# Tuning a helical minibinder against a Microbulbifer STAS/SEC14 domain-containing protein

The starting design was a three-helix minibinder of 74 residues, set against a STAS/SEC14 domain-containing protein from Microbulbifer. All structures and binding effects described here were computed, not measured.

Target sequence: MARNFQIRYLTAGRIVRLHFIGKAGLAERIQAAEQVAAKFGHLRELRLLVDTRFVETSLTPAEQRQFADFVRRHALLRRAKTAVLCNPGITPVALIAQRLAKRGNNTRIFLVESAALQWLRSRRLPAQ

Starting binder: DKELENFFDSLGKLLSDDDDKKEFEKVRKKFIKLFSEFGKKLASATSREEKLRYEEEFQAEFEIYADQLEALFS

The predicted pose of the binder on its target:
């Protein structure tokens, strides 16, 4: 097994589930995102469930910025509605700040898979 | 949590309307209580099922307060 991630399509809700297991550094995360775009870029609305609860590798701040820049430049991925499942160890400030960021309209962080799926299926509330 | 309190202090300075400031303080108190209670419940959890239940309760309550906070800064 050379891959540290799995991609599954959940027909209920038309959600692409990207599950990282073990060591998945920057290169592996970019590779996974590129595979999602290649396989599912034809979908009119790309809805992603990115499960990072069991990944063993943390990205450095520089690597996190590089990944965010990659997503922002990508025509398909930048518009994807993305729910990220995180370990409860995420800090309170990070969790709240993500919800206030203007870019966060397309991405939210969750601790619970059922809540993430519910949000992915719903329409986004109008921003003011 | 000193980092969380400093974060809320900084956010509060962005509000100018007195009614918004009052609502912000109510939401701030709810967040602080929520995170404190979640930390205690996770520390006491003895099974995966108990931990998941506490995470579900936390997530539901967090979403309510986060929506209220977003409305103040929208």
């Amino acid at each position: 097994m050379a891959r540290n991630f799995q991609i599954r399509y959940l027909t209920a809700g038309r959600i692409v589930r990207l599950h990282f297991i073990g060591k998945a550094g920057l290169a592996e995360r970019i590779q996974a995102a590129e595979q999602v775009a290649a396989k599912f870029g034809h979908l009119r609305e790309l809805r992603l469930l990115v499960d990072t609860r069991f990944v063993e590798t943390s990205l450095t701040p520089a690597e996190q910025r590089q990944f965010a820049d990659f997503v922002r430049r990508h025509a398909l991925l930048r518009r994807a509605k993305t729910a990220v499942l995180c370990n409860p160890g995420i800090t309170p400030v990070a969790l709240i700040a993500q919800r206030l960021a203007k870019r966060g309209n397309n991405t939210r962080i969750f601790l619970v898979e059922s809540a993430a799926l519910q949000w992915l299926r719903s329409r986004r509330l109008p921003a003011q | 949590d000193k980092e969380l309190e400093n974060f809320f202090d900084s956010l509060g300075k962005l509000l100018s309307d007195d009614d918004d400031k009052k609502e912000f303080e109510k939401v701030r108190k709810k967040f602080i209580k929520l995170f404190s209670e979640f930390g205690k419940k996770l520390a006491s959890a003895t099974s995966r099922e108990e931990k998941l239940r506490y995470e579900e309760e936390f997530q539901a309550e967090f979403e309510i307060y986060a929506d209220q906070l977003e409305a103040l800064f929208s």

The binder's F7, F31, F35 and F62 gathered around a hydrophobic target helix bearing P92, V93, L95 and I96. Binder helix 3 also ran past target L111 and V112, and its E63, D67 and E70 formed salt bridges with target R99. Each round applied mutations to the current lead, the best binder so far.

## Round 1: L4→Y + E70→Q

L4, in helix 1, packed against target P92 and V93, while E70 paired with target R99. Predicted binding was much weaker. No reliable pose emerged, perhaps owing to tyrosine's bulk, the lost charge, or both.

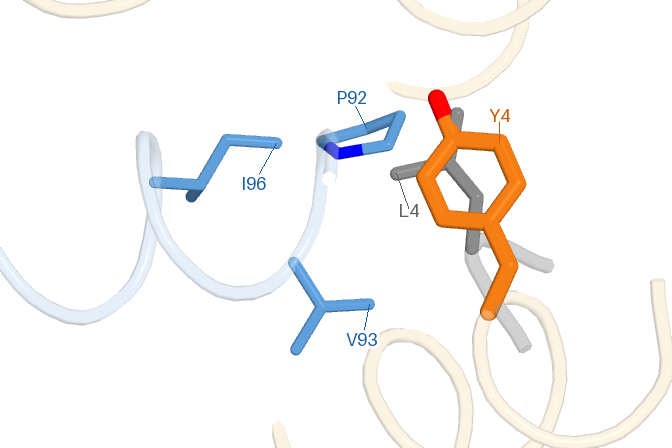
L4→Y beside target P92, V93 and I96, with the old side chain gray, the new one orange and target residues blue. Only one of the repeated predictions is pictured each time, with dashes for its possible hydrogen bonds; some don't hold up in repeat predictions, and the text doesn't count them.

## Round 2: Q59→M + E61→L

In helix 3, Q59 touched target F110, V112 and A115 and hydrogen-bonded to the L111 backbone; E61 had no steady partner. The calculation strongly favored the pair, which became the current lead.

M59 lay against target I109 and L111, while L61 made no lasting contact. Binder L52, E55 and E70 gained contacts with target V112, L111 and R103, respectively. Methionine's flexible, nonpolar chain plausibly suited this hydrophobic patch, although leucine may also have stabilized the helix.

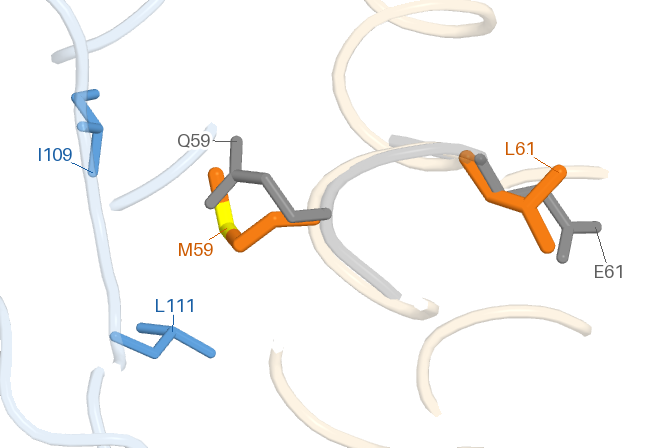
Q59→M + E61→L with target I109 and L111, the old binder superposed on the new pose.

## Round 3: F7→L + E63→T

F7 rested on target V93 and I96, and E63 bridged to target R99. These mutations were predicted to be highly deleterious, and the binder found no convincing placement. Leucine offers less packing surface, while threonine lacks the charge and fits helices poorly.

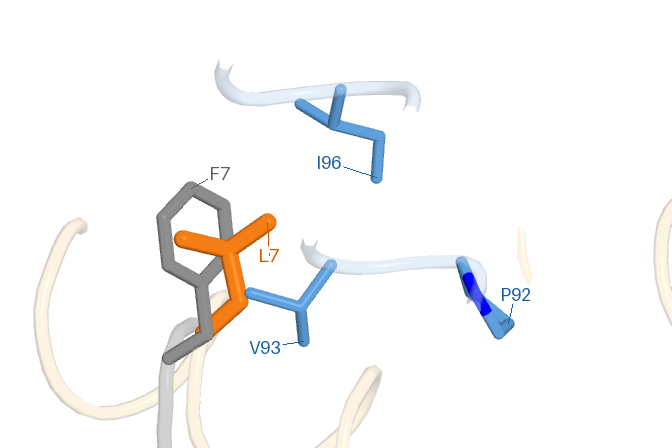
F7→L near target P92, V93 and I96, overlaid on the earlier pose.

## Round 4: F35→Y + F62→L

Both phenylalanines contacted target L95 and I96, with F35 also reaching P92 and F62 reaching R99. The variant was strongly disfavored by the calculation. Its pose was uncertain, but an added hydroxyl or a lost ring could each have disturbed this nonpolar cluster.

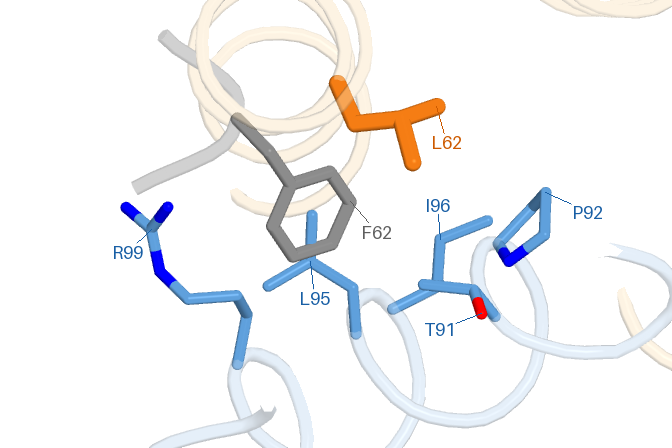
F62→L among target T91, P92, L95, I96 and R99.

## Round 5: F35→E + E55→N

F35 covered target P92, L95 and I96 from helix 2; E55 touched target P88 and L111 from helix 3. Predicted binding fell sharply.

The binder shifted, placing E35 by target P88 and G89, and its contacts from E3 and L4 to target V93 disappeared. N55 hydrogen-bonded to the backbone of target L111 and V112. Those bonds probably could not offset replacing a central hydrophobic ring with a charge.

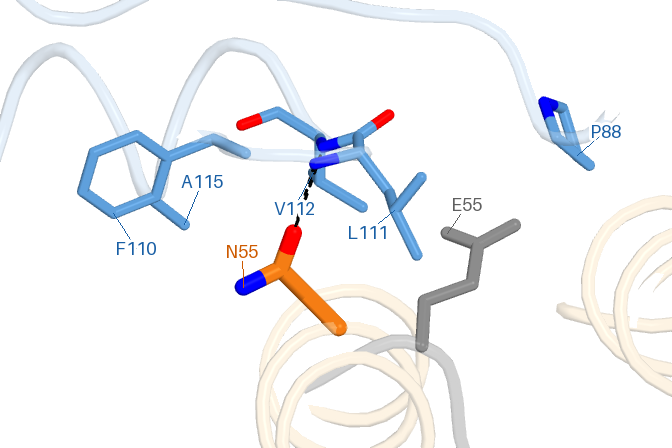
E55→N near target P88, F110, L111, V112 and A115.

## Round 6: D67→K + E70→Q

Both acids paired with target R99, and E70 also with R103. The calculation weighed heavily against the change and gave no dependable pose. Removing two negative charges and adding a positive one likely spoiled the match to these arginines.

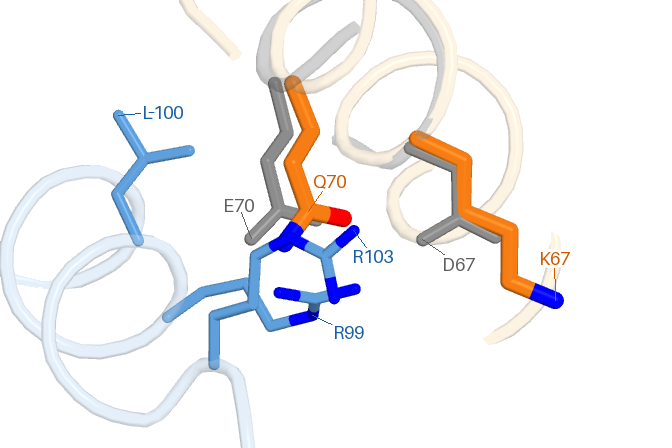
D67→K + E70→Q by target R99, L100 and R103, overlaid on the earlier pose.

## Round 7: E23→R + E55→A

E23, in helix 2, had no stable target contact, whereas E55 lay against target P88 and L111. The combination was predicted to be beneficial and became the current lead.

A55 kept only the L111 contact, and R23 gained none. Alanine may have helped by favoring the helix and removing a charge from a nonpolar surface, though its effect was not separated from that of R23.

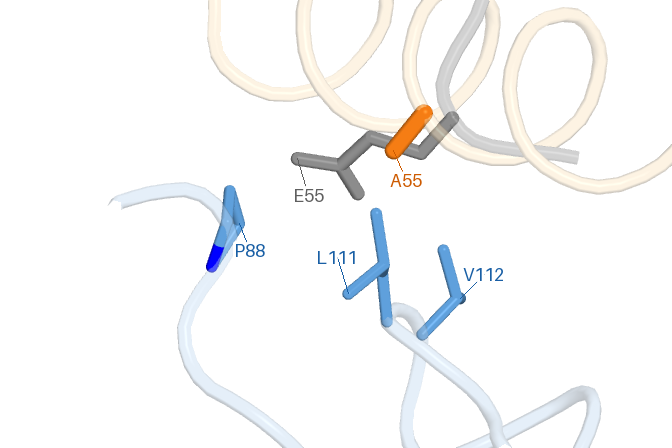
E55→A beside target P88, L111 and V112.

## Round 8: E3→K + L52→P

E3 touched target V93, and L52 touched target V112. Predicted binding was far weaker, with no well-defined pose. Proline may have distorted helix 3, though the charge reversal could also have contributed.

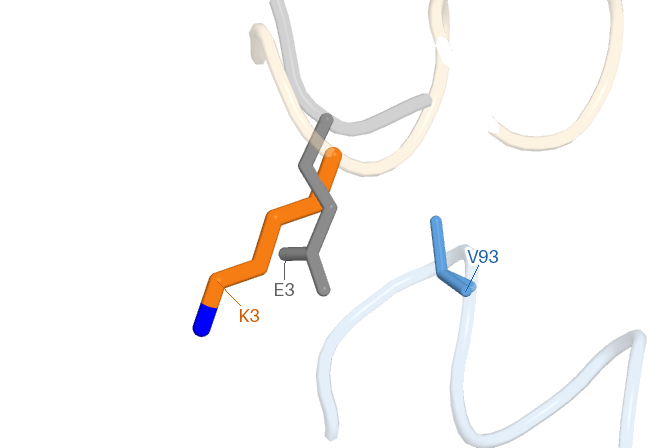
E3→K next to target V93, overlaid on the earlier pose.

## Round 9: E70→Y + S74→E

E70 bridged target R99 and R103, while the terminal S74 only grazed R103. This pair was strongly disfavored in the calculation.

Y70 packed on target L100 and R103, and E74 formed a salt bridge with R103. One bridge from a probably mobile chain end seemed a poor substitute for two from within a helix.

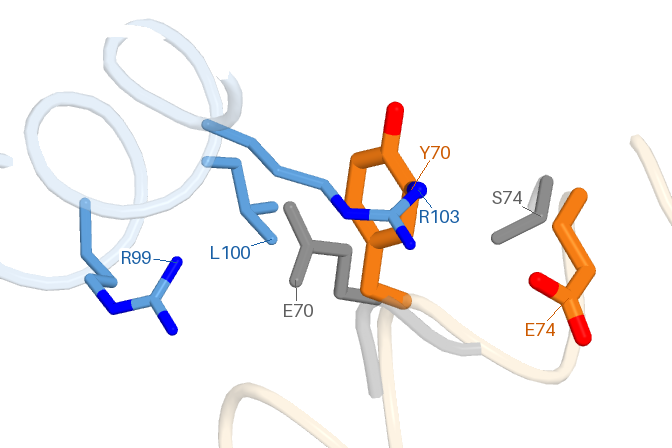
E70→Y + S74→E facing target R99, L100 and R103.

## Round 10: F35→L + D67→E

F35 spanned target P92, L95 and I96, and D67 paired with target R99. Though chemically conservative, the mutations were predicted to be markedly deleterious.

L35 reached only P92, E67 scarcely met R99, and binder L4 lost its P92 contact. Side-chain shape and length apparently mattered beyond hydrophobicity and charge.

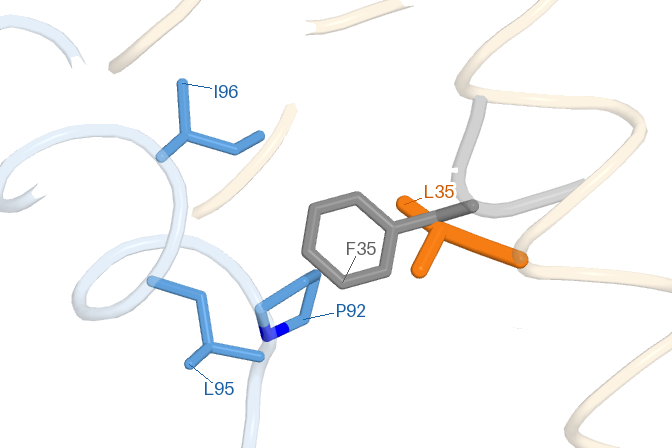
F35→L against target P92, L95 and I96.

## Round 11: E3→V + F62→I

E3 lay on target V93, and F62 on target L95, I96 and R99. The calculation strongly disfavored the variant and could not place it reliably. Both replacements are β-branched, which tends to strain helices, and isoleucine may not have filled the ring's space.

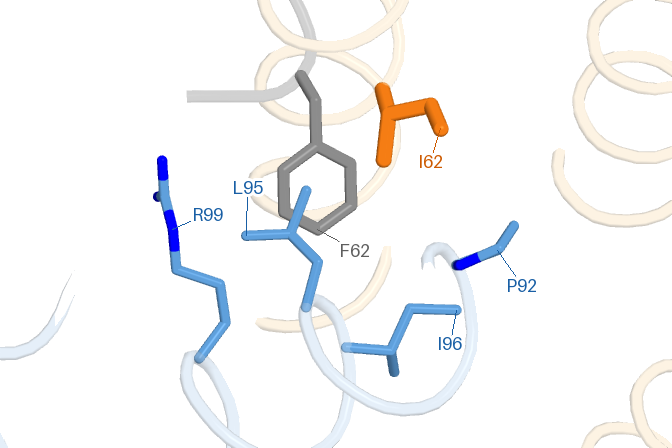
F62→I near target P92, L95, I96 and R99.

## Round 12: L52→V + E63→G

L52 contacted target V112, and E63 paired with target R99. Predicted binding weakened greatly.

The pose moved: V52 met target L111, G63 barely brushed L95 and R99, and binder E3 and L4 left target V93. Glycine removed a salt bridge and may have loosened helix 3, although valine could share responsibility.

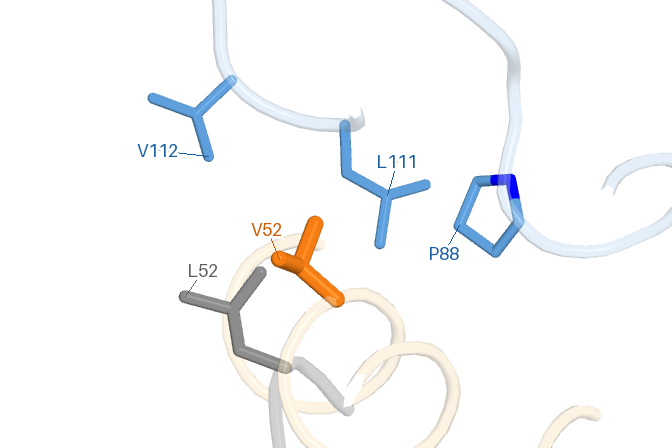
L52→V with target P88, L111 and V112, the old binder superposed on the new pose.

## Round 13: F35→M + L52→F

F35 sat on target P92, L95 and I96, with L52 on target V112. A large deleterious effect was predicted.

M35 retained only P92, and F52 turned to target R53 and F54. Binder M59 lost target I109, and binder E70 no longer packed on target R103. Methionine seemed unable to replace the ring, while the bulkier F52 may have displaced helix 3.

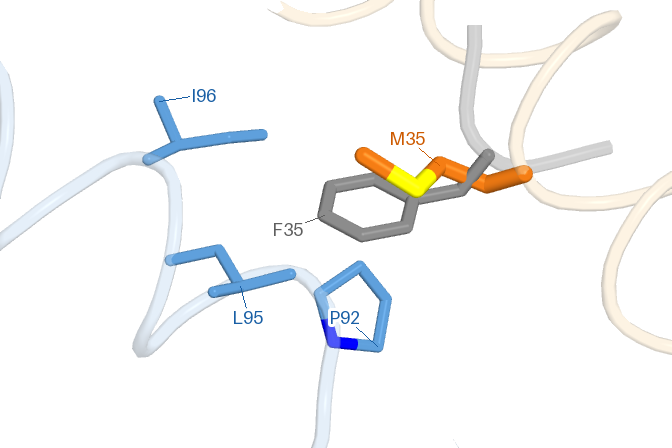
F35→M beside target P92, L95 and I96.

## Round 14: F35→Q + L52→F

The same positions changed, F35 on the target's hydrophobic helix and L52 by its V112. Predicted binding was much weaker than for the current lead, and no trustworthy pose resulted. A polar amide probably matched that helix poorly, but F52 again confounded the comparison.

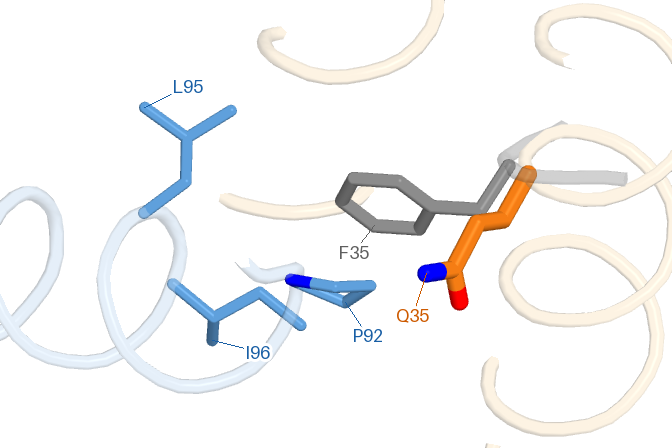
F35→Q near target P92, L95 and I96, overlaid on the earlier pose.

## Round 15: F35→Y + S74→N

F35 packed on target P92, L95 and I96, whereas S74 hardly touched target R103. The calculation came out firmly against the pair, leaving the pose unresolved. Since S74 was peripheral, a hydroxyl in the nonpolar cluster was the likelier cause.

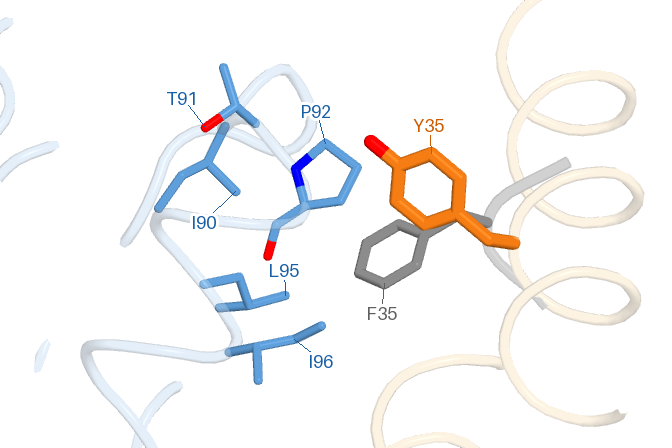
F35→Y among target I90, T91, P92, L95 and I96, overlaid on the earlier pose.

## Round 16: L52→F + F62→K

L52 met target V112, and F62 met target L95, I96 and R99. The mutations were predicted to be severely deleterious, with no credible pose. Lysine would bring a positive charge beside both hydrophobic residues and an arginine, and F52 may have added to the penalty.

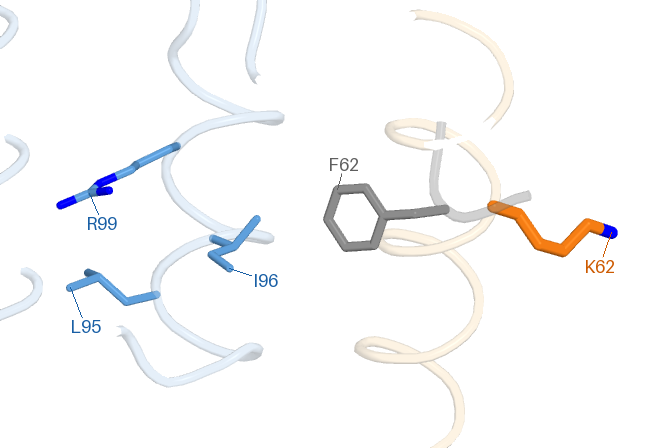
F62→K by target L95, I96 and R99.

## Round 17: E37→D + L52→D

E37, in helix 2, had no steady target contact, and L52 packed on target V112. Predicted binding was stronger, and this variant became the current lead.

D52 still touched V112, while D37 stayed clear of the target. Position 52 evidently did not require a hydrophobic residue, but the contacts did not explain the gain.

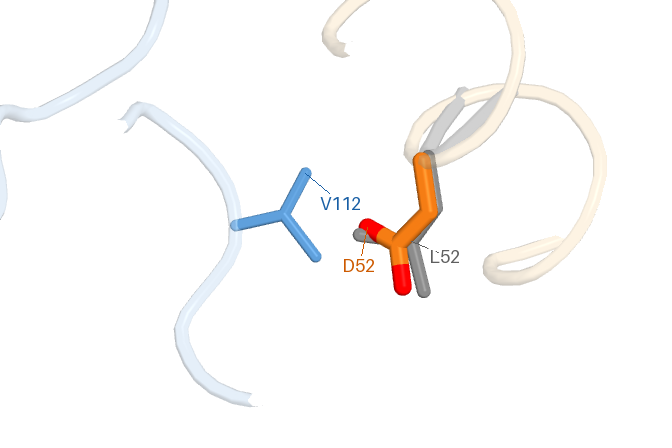
L52→D next to target V112.

## What the predictions favor

The best design came from round 17 and carried E23→R + E37→D + L52→D + E55→A + Q59→M + E61→L. Its modelled interface was confident, and its predicted binding was much stronger than that of the starting design.

Final binder: DKELENFFDSLGKLLSDDDDKKRFEKVRKKFIKLFSDFGKKLASATSREEKDRYAEEFMALFEIYADQLEALFS

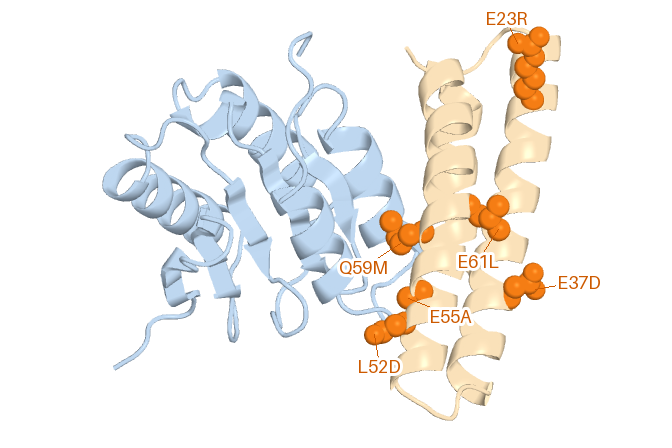
The final complex, with the target pale blue, the binder pale orange and side chains differing from the start as orange spheres.

Because mutations came in pairs, preferences at single positions remain inferences. The predictions favor phenylalanines at binder positions 7, 35 and 62, with L4 alongside, covering the target helix from P92 to I96. They favor acidic E63, D67 and E70 opposite target R99 and R103. Near target I109, L111 and V112, they favor a flexible nonpolar M59 and a small A55, and accept aspartate at 52.

They disfavor smaller or more polar replacements for the central rings, even leucine or tyrosine, as well as loss of the acids facing the arginines, a bulky ring at 52, and proline or glycine in helix 3.